# Side-chain swaps in a nanobody against an Mrr domain protein

The target was a type IV restriction endonuclease Mrr domain-containing protein from a marine sediment metagenome.

Target sequence: MNANRDKGHRFELKIINELKEQGFNAVSSRSESKSMDDKGVDIISDYPFFIQCKNTIRLPEPYKIFMKMPPDKPPIIIWTKNYKEDLVILRKEKSP

Starting nanobody, numbered sequentially along the chain: QVQLQESGGGLVQPGGSLRLSCAASGSSVSGLNMGWYRQAPGKQRELVAAILSGGTASYADSVKGRFTISRDNAKNTVYLQMNSLKPEDTAVYYCTASDIIRRRGYWGQGTQVTVSS

Co-folded model of the target and the binder:
């Protein structure tokens, strides 16, 4: 169990660092906000999306995950499978 | 490389209005997510409004119903219309452009908004 937890933590830190490199604030919700962590927001940030980070073999369930996340910003999932290329799962914007 | 320049800030009385503009140069913003952030002295910077590349807008609770973000991709510009201004809206306002796919973020230098009698 420690290896899977360590992979999840390292992936989350990678995304936090990427946001910081772009000039945004970012910290883990695990240490900063239990309320946001419980809603599936993994990174506390002024980035314009709510972010859940997944490093899992199975595909995330995006409809269930998005339903739980707060409505104030659009949600995204950043997913990797064993540190393969990251994928971003987000809602399609409405047609103009 | 994208450069962002804000304008339209100033001093305004409570209840007044201002329109901020953010002009981009260097490349097109049409594929970018744009945003307005603000920072008051001694406070953390906060997201005020964001508008996605497809036009979907989101707002902080403190400004909902008073502020409107919009974009004009042909002019490479994003706007923030600020109505019913309050003293707590006093801050430096920053424009941002970001690309979640390419992991790039750009920031303007900021424009001061002061709401005071």

All structures and binding effects here were computed, and none was measured experimentally.

## G54Y/S98Y

In the starting design, the first baseline, the binder's Gly54 in CDR2 made a backbone hydrogen bond to target Glu93, and Ser98 in CDR3 lay against target Phe24 and Tyr47. In the predictions, G54Y/S98Y appeared to compromise binding severely. The candidate had no reliable bound structure, so its contacts could not be read. Either tyrosine may have been too large for a space that had held a very small residue.

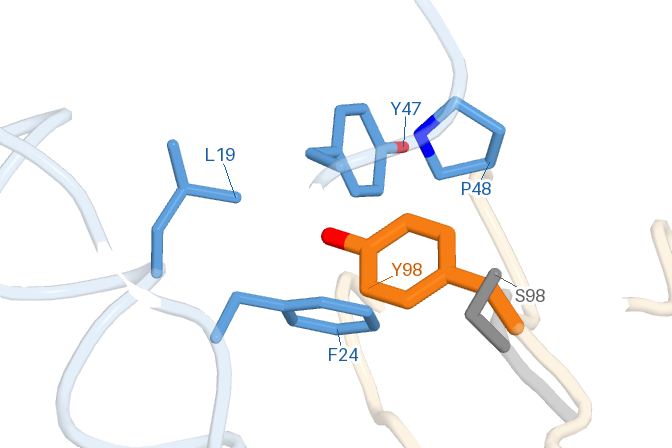
S98Y beside target Phe24, Tyr47 and Pro48, with the old side chain gray, the new one orange and target residues blue. Here and below, any dashes link polar atoms that lie close in one sampled model; the discussion ignores those that don't recur across predictions.

## L52F/T56I

The binder's Leu52 rested on target Phe49, Pro74 and Glu93, while Thr56 hydrogen-bonded to Glu93 through both backbone and side chain. With L52F/T56I, the binder was predicted to bind less readily, and its placement became uncertain. Isoleucine lacks threonine's hydroxyl, and a rigid phenyl ring may have fitted poorly in leucine's place.

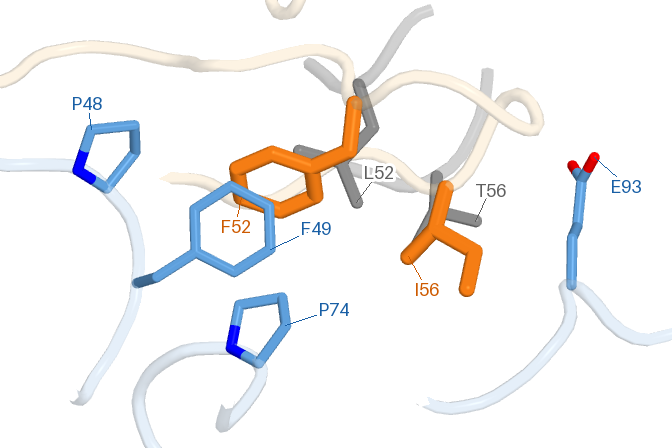
L52F/T56I with target Phe49, Pro74 and Glu93.

## T56R/D99Y

This candidate replaced the binder's Thr56, a partner of target Glu93, and Asp99, which only grazed target Gln22 and Tyr47. The predicted effect on binding was strongly negative, and no dependable complex emerged. Arginine beside a glutamate looks attractive, but its long chain probably could not reproduce threonine's short-range hydrogen bond. The new tyrosine may also have contributed.

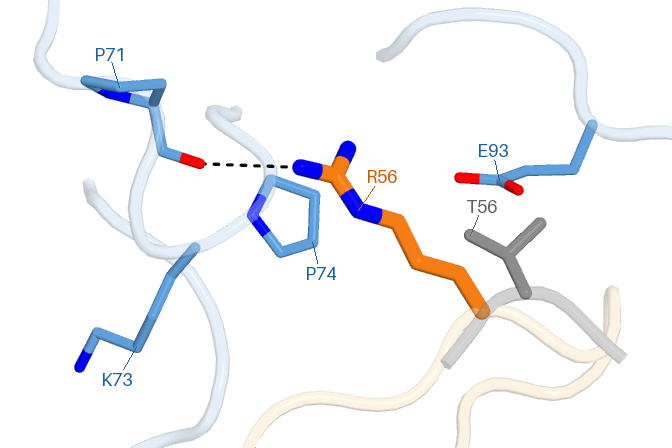
T56R near target Lys73, Pro74 and Glu93.

## I100V/G105V

In CDR3, the binder's Ile100 sat against target Tyr47 and Ile76, and Gly105 brushed target Gln22. As modelled, I100V/G105V appeared to weaken binding greatly, leaving the binding mode unresolved. Valine at 100 may have been too short for its hydrophobic patch, while valine at 105 put a branched side chain where there had been none.

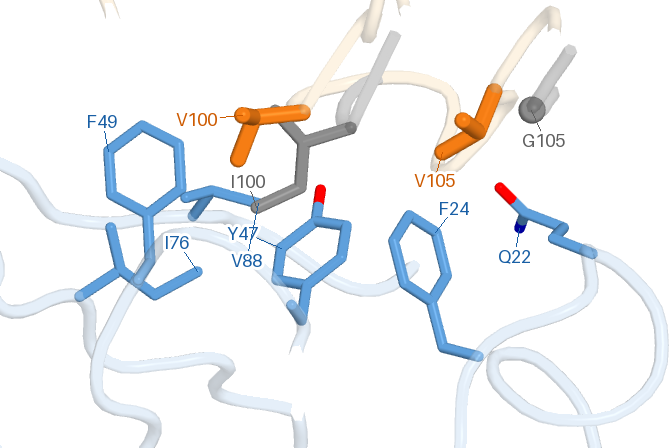
I100V/G105V with target Gln22, Phe24, Tyr47 and Ile76.

## S53P/S98R

The binder's Ser53 had only a glancing contact with target Glu93, whereas Ser98 faced the rings of target Phe24 and Tyr47. Carrying S53P/S98R, the binder was expected to bind far less readily and could not be placed with confidence. A long, charged arginine plausibly suited that largely nonpolar site badly, although this candidate alone could not separate it from the proline.

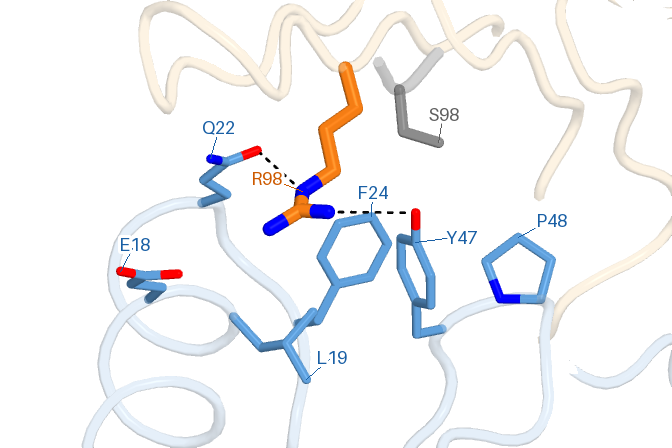
S98R among target Leu19, Phe24, Tyr47 and Pro48.

## S53I/S58D

Both binder serines were peripheral, with Ser53 skimming target Glu93 and Ser58 skimming target Asp72. The computed effect of S53I/S58D on binding was strongly negative. No trustworthy pose resulted, and such faint original contacts explained little. Repulsion between the new aspartate and target Asp72 was one possibility.

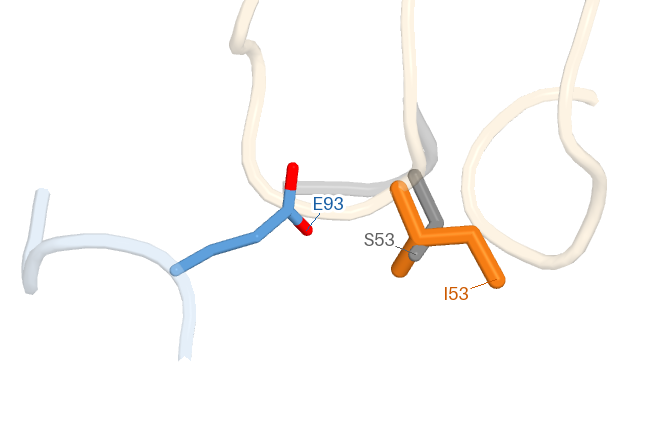
S53I near target Glu93, with the variant laid onto the earlier design's pose.

## L52M/D99Q

These swaps altered the binder's Leu52, seated on target Phe49, Pro74 and Glu93, and Asp99, at the fringe of target Gln22 and Tyr47. In the predictions, L52M/D99Q appeared to compromise binding, and the docking was uncertain. Methionine, like phenylalanine earlier, kept position 52 hydrophobic but changed its shape, so leucine's particular fit may have mattered. Neither swap at 52 was tested alone.

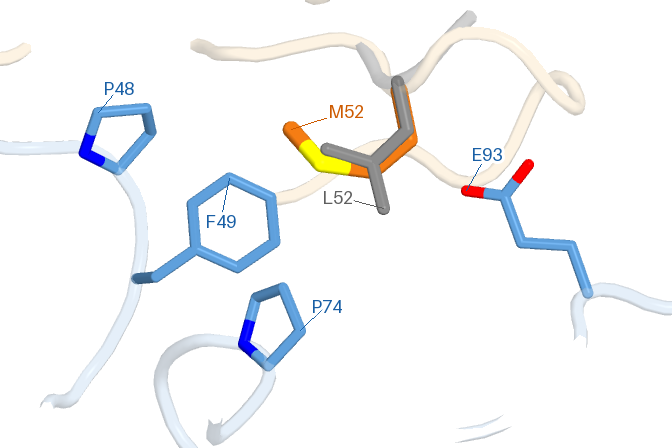
L52M beside target Phe49, Pro74 and Glu93.

## Y59F/R103H

The binder's Tyr59 had no lasting contact with the target. Arg103 lay along target Glu18 and formed salt bridges with it and Asp86, despite the nearby positive charge of target Lys14. With Y59F/R103H, the binder was predicted to bind less readily and had no well-defined position. Histidine, shorter and mostly uncharged, probably could not maintain the salt bridges.

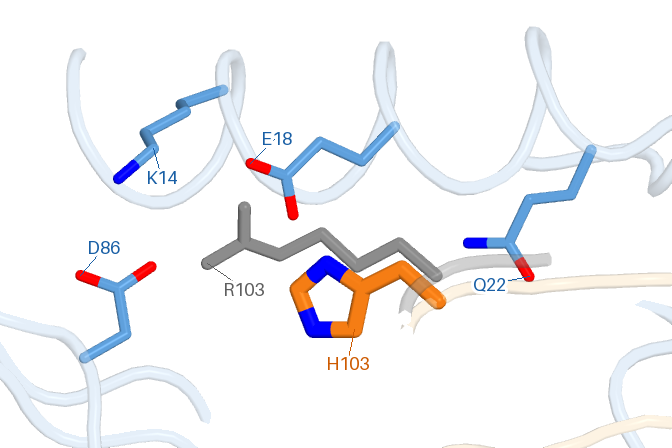
R103H with target Lys14, Glu18 and Asp86.

## R103K/G105Q

Here the binder's Arg103, bridging target Glu18 and Asp86, changed together with Gly105, which lightly touched target Gln22. The modelled effect on binding was strongly negative, with no credible complex to inspect. Lysine kept the charge but lacked the broad guanidinium group that lets arginine engage several carboxylates. Glutamine may also have crowded position 105.

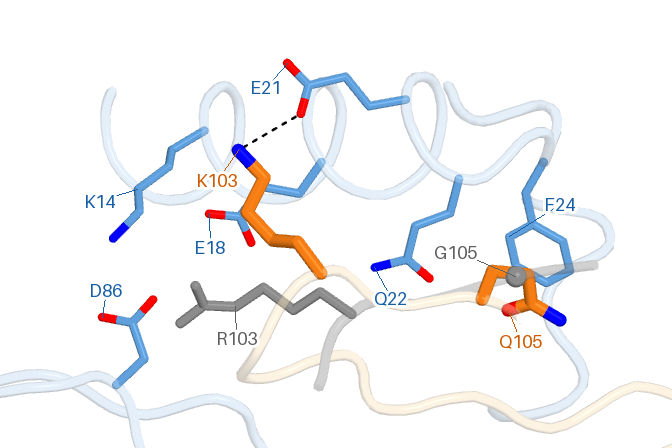
R103K/G105Q with target Glu18, Gln22, Phe24 and Asp86.

## S53G/I100E

The binder's Ser53 sat at the edge of target Glu93, and Ile100 leaned on target Tyr47 and Ile76. As computed, S53G/I100E appeared to damage binding badly, and the pose was unreliable. Burying a carboxylate among nonpolar side chains is costly, which made the glutamate the likelier cause, though glycine could also have loosened CDR2.

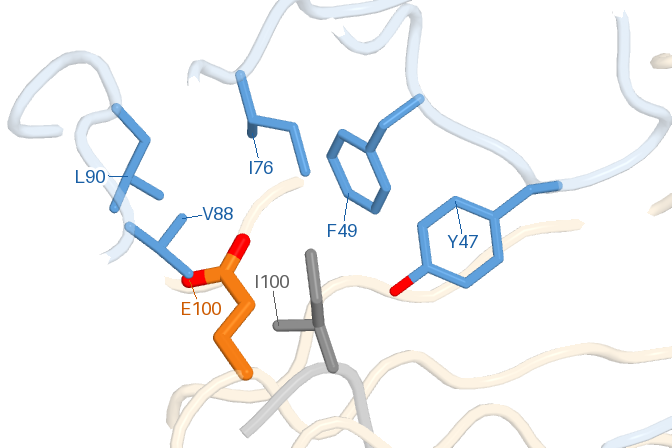
I100E facing target Tyr47, Phe49, Ile76 and Val88.

## S98I/G105A

The binder's Ser98 adjoined target Phe24 and Tyr47, and Gly105 just reached target Gln22. With S98I/G105A, the binder was predicted to bind far more readily, and this candidate became the baseline.

Ile98 kept serine's partners and added target Pro48, while Ala105 settled against target Phe24. Elsewhere, the binder's Arg103 stopped lying against target Glu18 but kept the salt bridge. The swaps probably filled small gaps around Phe24 with nonpolar groups, without the bulk or polarity of the residues tried earlier. Neither could be credited separately.

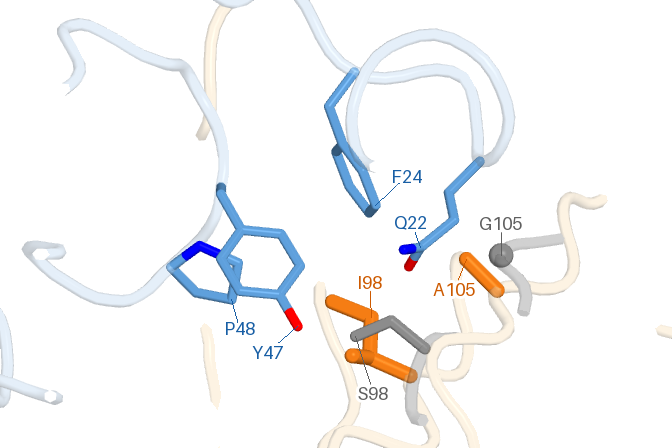
S98I/G105A with target Gln22, Phe24, Tyr47 and Pro48.

## S53P/I100L

In the new baseline, the binder's Ser53 made no consistent target contact, and Ile100 touched target Phe49, Ile76 and Val88. The predicted effect of S53P/I100L on binding was positive, and both swaps were carried forward into the baseline.

Leu100 retained those contacts and also reached target Tyr47, perhaps because leucine branches farther from the backbone. Pro53 only grazed target Glu93, so any benefit may have come from stiffening CDR2. Its presence here suggested that arginine had been the main problem in S53P/S98R.

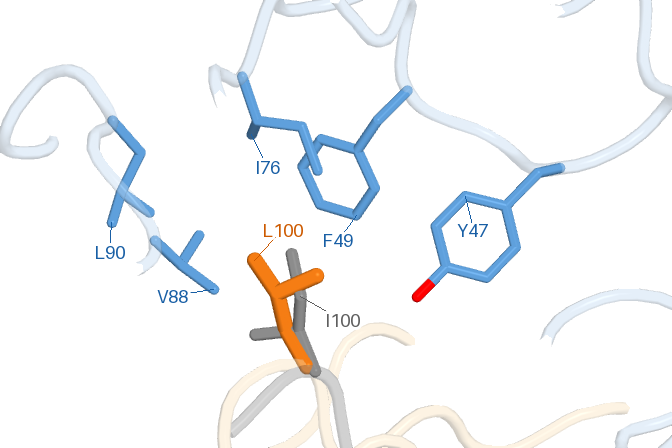
I100L with target Tyr47, Phe49, Ile76 and Val88.

## G55K/L100Y

The baseline's Gly55 made a backbone hydrogen bond to target Glu93, and Leu100 nestled among target Tyr47, Phe49, Ile76 and Val88. In the predictions, G55K/L100Y appeared to compromise binding, so it was not kept.

Lys55 lost the hydrogen bond and merely brushed Glu93, despite their opposite charges. Tyr100 touched target Phe49 and Leu90 but left Tyr47, Ile76 and Val88, suggesting that the ring could not sit where leucine had. The binder's Leu52 also lost target Pro74.

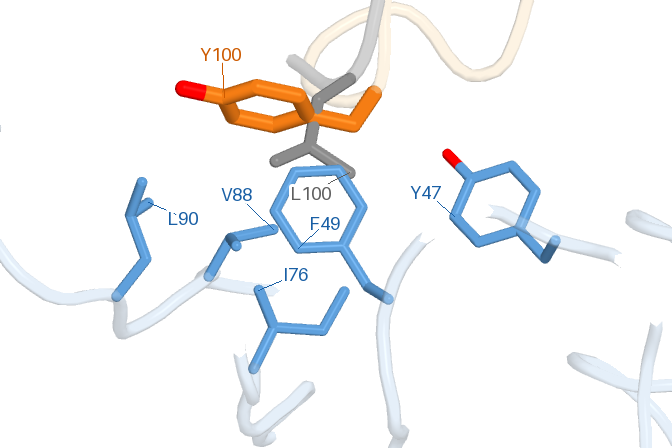
L100Y with target Tyr47, Phe49, Ile76, Val88 and Leu90.

## L100V/R103Y

The baseline's Leu100 filled the same hydrophobic patch. Its Arg103 made salt bridges to target Glu18 and Asp86 and a backbone hydrogen bond to target Gln22. Given L100V/R103Y, the binder was expected to bind far less readily.

Val100 retained only target Phe49, consistent with valine being too short. Tyr103 lay against target Glu18 and Ile78, but the salt bridges and hydrogen bond were gone, and the new packing apparently could not compensate. The binder's Thr56 also lost its backbone bond to target Glu93.

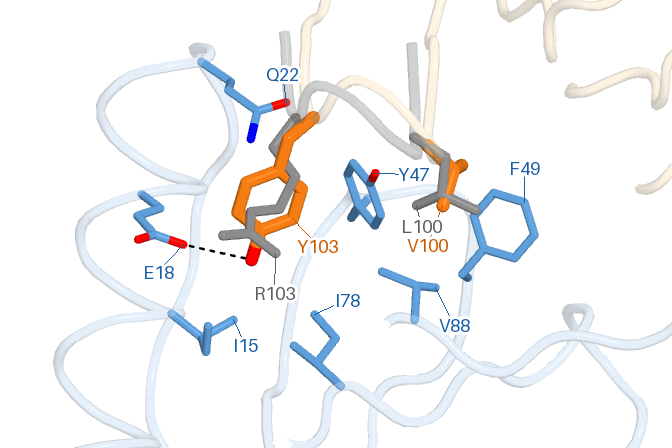
L100V/R103Y with target Glu18, Tyr47, Phe49, Ile78 and Val88.

## G54T/A105V

The binder's Gly54 bonded to target Glu93 through its backbone, and Ala105 fitted against target Gln22 and Phe24. The computed effect of G54T/A105V on binding was strongly negative, and no convincing bound arrangement remained. Position 105 may have had room for a methyl group and little more. Threonine may also have resisted a backbone shape that glycine adopted easily.

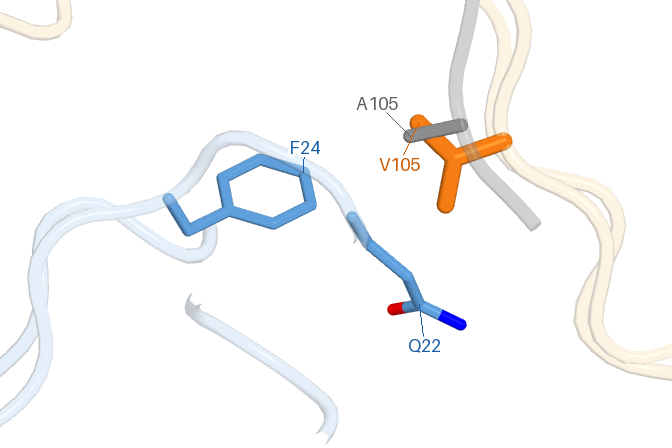
A105V beside target Gln22 and Phe24.

## G54P/G55D

The backbones of the binder's Gly54 and Gly55 both hydrogen-bonded to target Glu93. As modelled, G54P/G55D appeared to weaken binding greatly.

Pro54 rested on target Lys94 instead, and Asp55 made no steady contact. The binder's Leu52 and Thr56 lost their hold on Glu93 too. Proline has no backbone NH to donate, and aspartate would repel a glutamate, so together they probably dismantled the loop's grip on that residue.

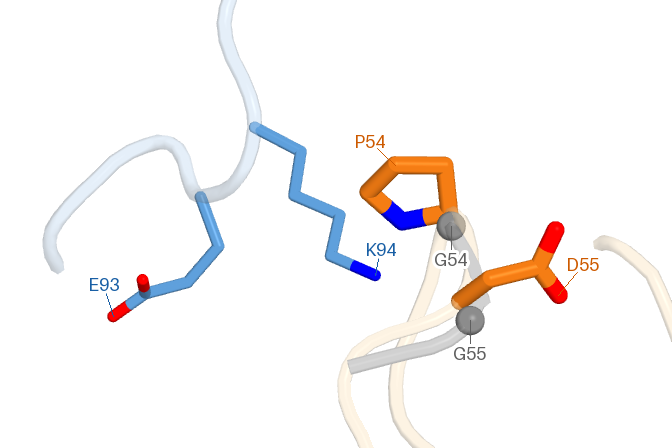
G54P/G55D with target Glu93 and Lys94.

## S58R/R104L

The binder's Ser58 made marginal contact with target Asp72, as did Arg104 with target Gln22. With S58R/R104L, the binder was predicted to bind about as before, and the baseline stayed unchanged.

Arg58 lay against target Pro74, which the binder's Leu52 relinquished, and Leu104 remained marginal. The backbone hydrogen bond to target Gln22 passed from the binder's Arg103 to Ala105. These exchanges seemed to cancel out.

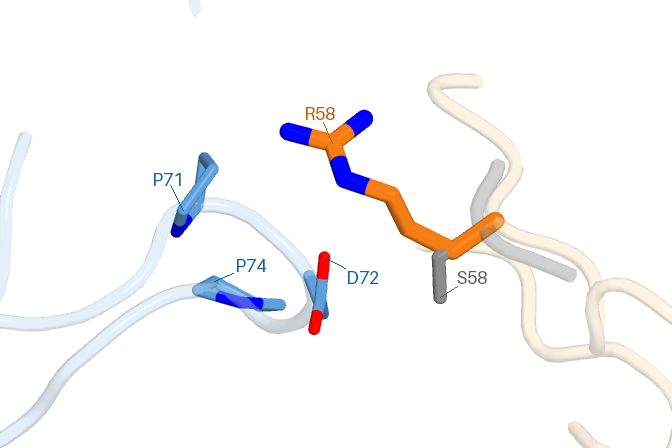
S58R near target Pro71, Asp72 and Pro74.

## The best design overall

The best design carried S53P/S98I/I100L/G105A. It was predicted to bind far better than the starting nanobody, with a confidently modelled interface.

Final sequence: QVQLQESGGGLVQPGGSLRLSCAASGSSVSGLNMGWYRQAPGKQRELVAAILPGGTASYADSVKGRFTISRDNAKNTVYLQMNSLKPEDTAVYYCTAIDLIRRRAYWGQGTQVTVSS

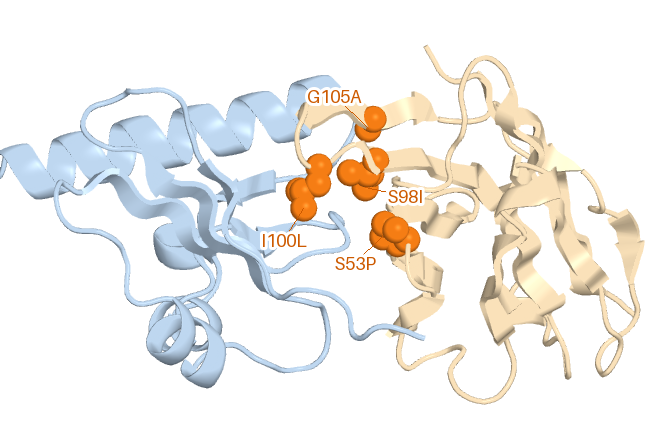
The whole final complex, with the target pale blue, the binder pale orange and the side chains that differ from the start as orange spheres.

## What this target wants from a binder

Because swaps always came in pairs, the preferences at single positions were inferences. The predictions favored closely fitted aliphatic side chains in CDR3: isoleucine at 98 against target Phe24, Tyr47 and Pro48, leucine at 100 against Tyr47, Phe49, Ile76 and Val88, and alanine at 105 against Gln22 and Phe24. They also favored keeping the binder's Arg103 to bridge target Glu18 and Asp86.

In CDR2, they favored Leu52 against target Phe49 and Pro74, with Gly54, Gly55 and Thr56 hydrogen-bonding to target Glu93. Proline suited position 53, while 58 and 104 showed some tolerance. The binder's Asn33, Tyr37, Arg45, Leu47 and Trp107 were never varied. They covered the target stretches from Gln22 to Phe24 and around Asp46, Pro48 and Phe49, with Arg45 forming a salt bridge to Asp46.

The predictions argued against tyrosine or charged residues at 98 and 100, valine at 100, anything larger than alanine at 105, and replacing Arg103 or the CDR2 residues that held target Glu93.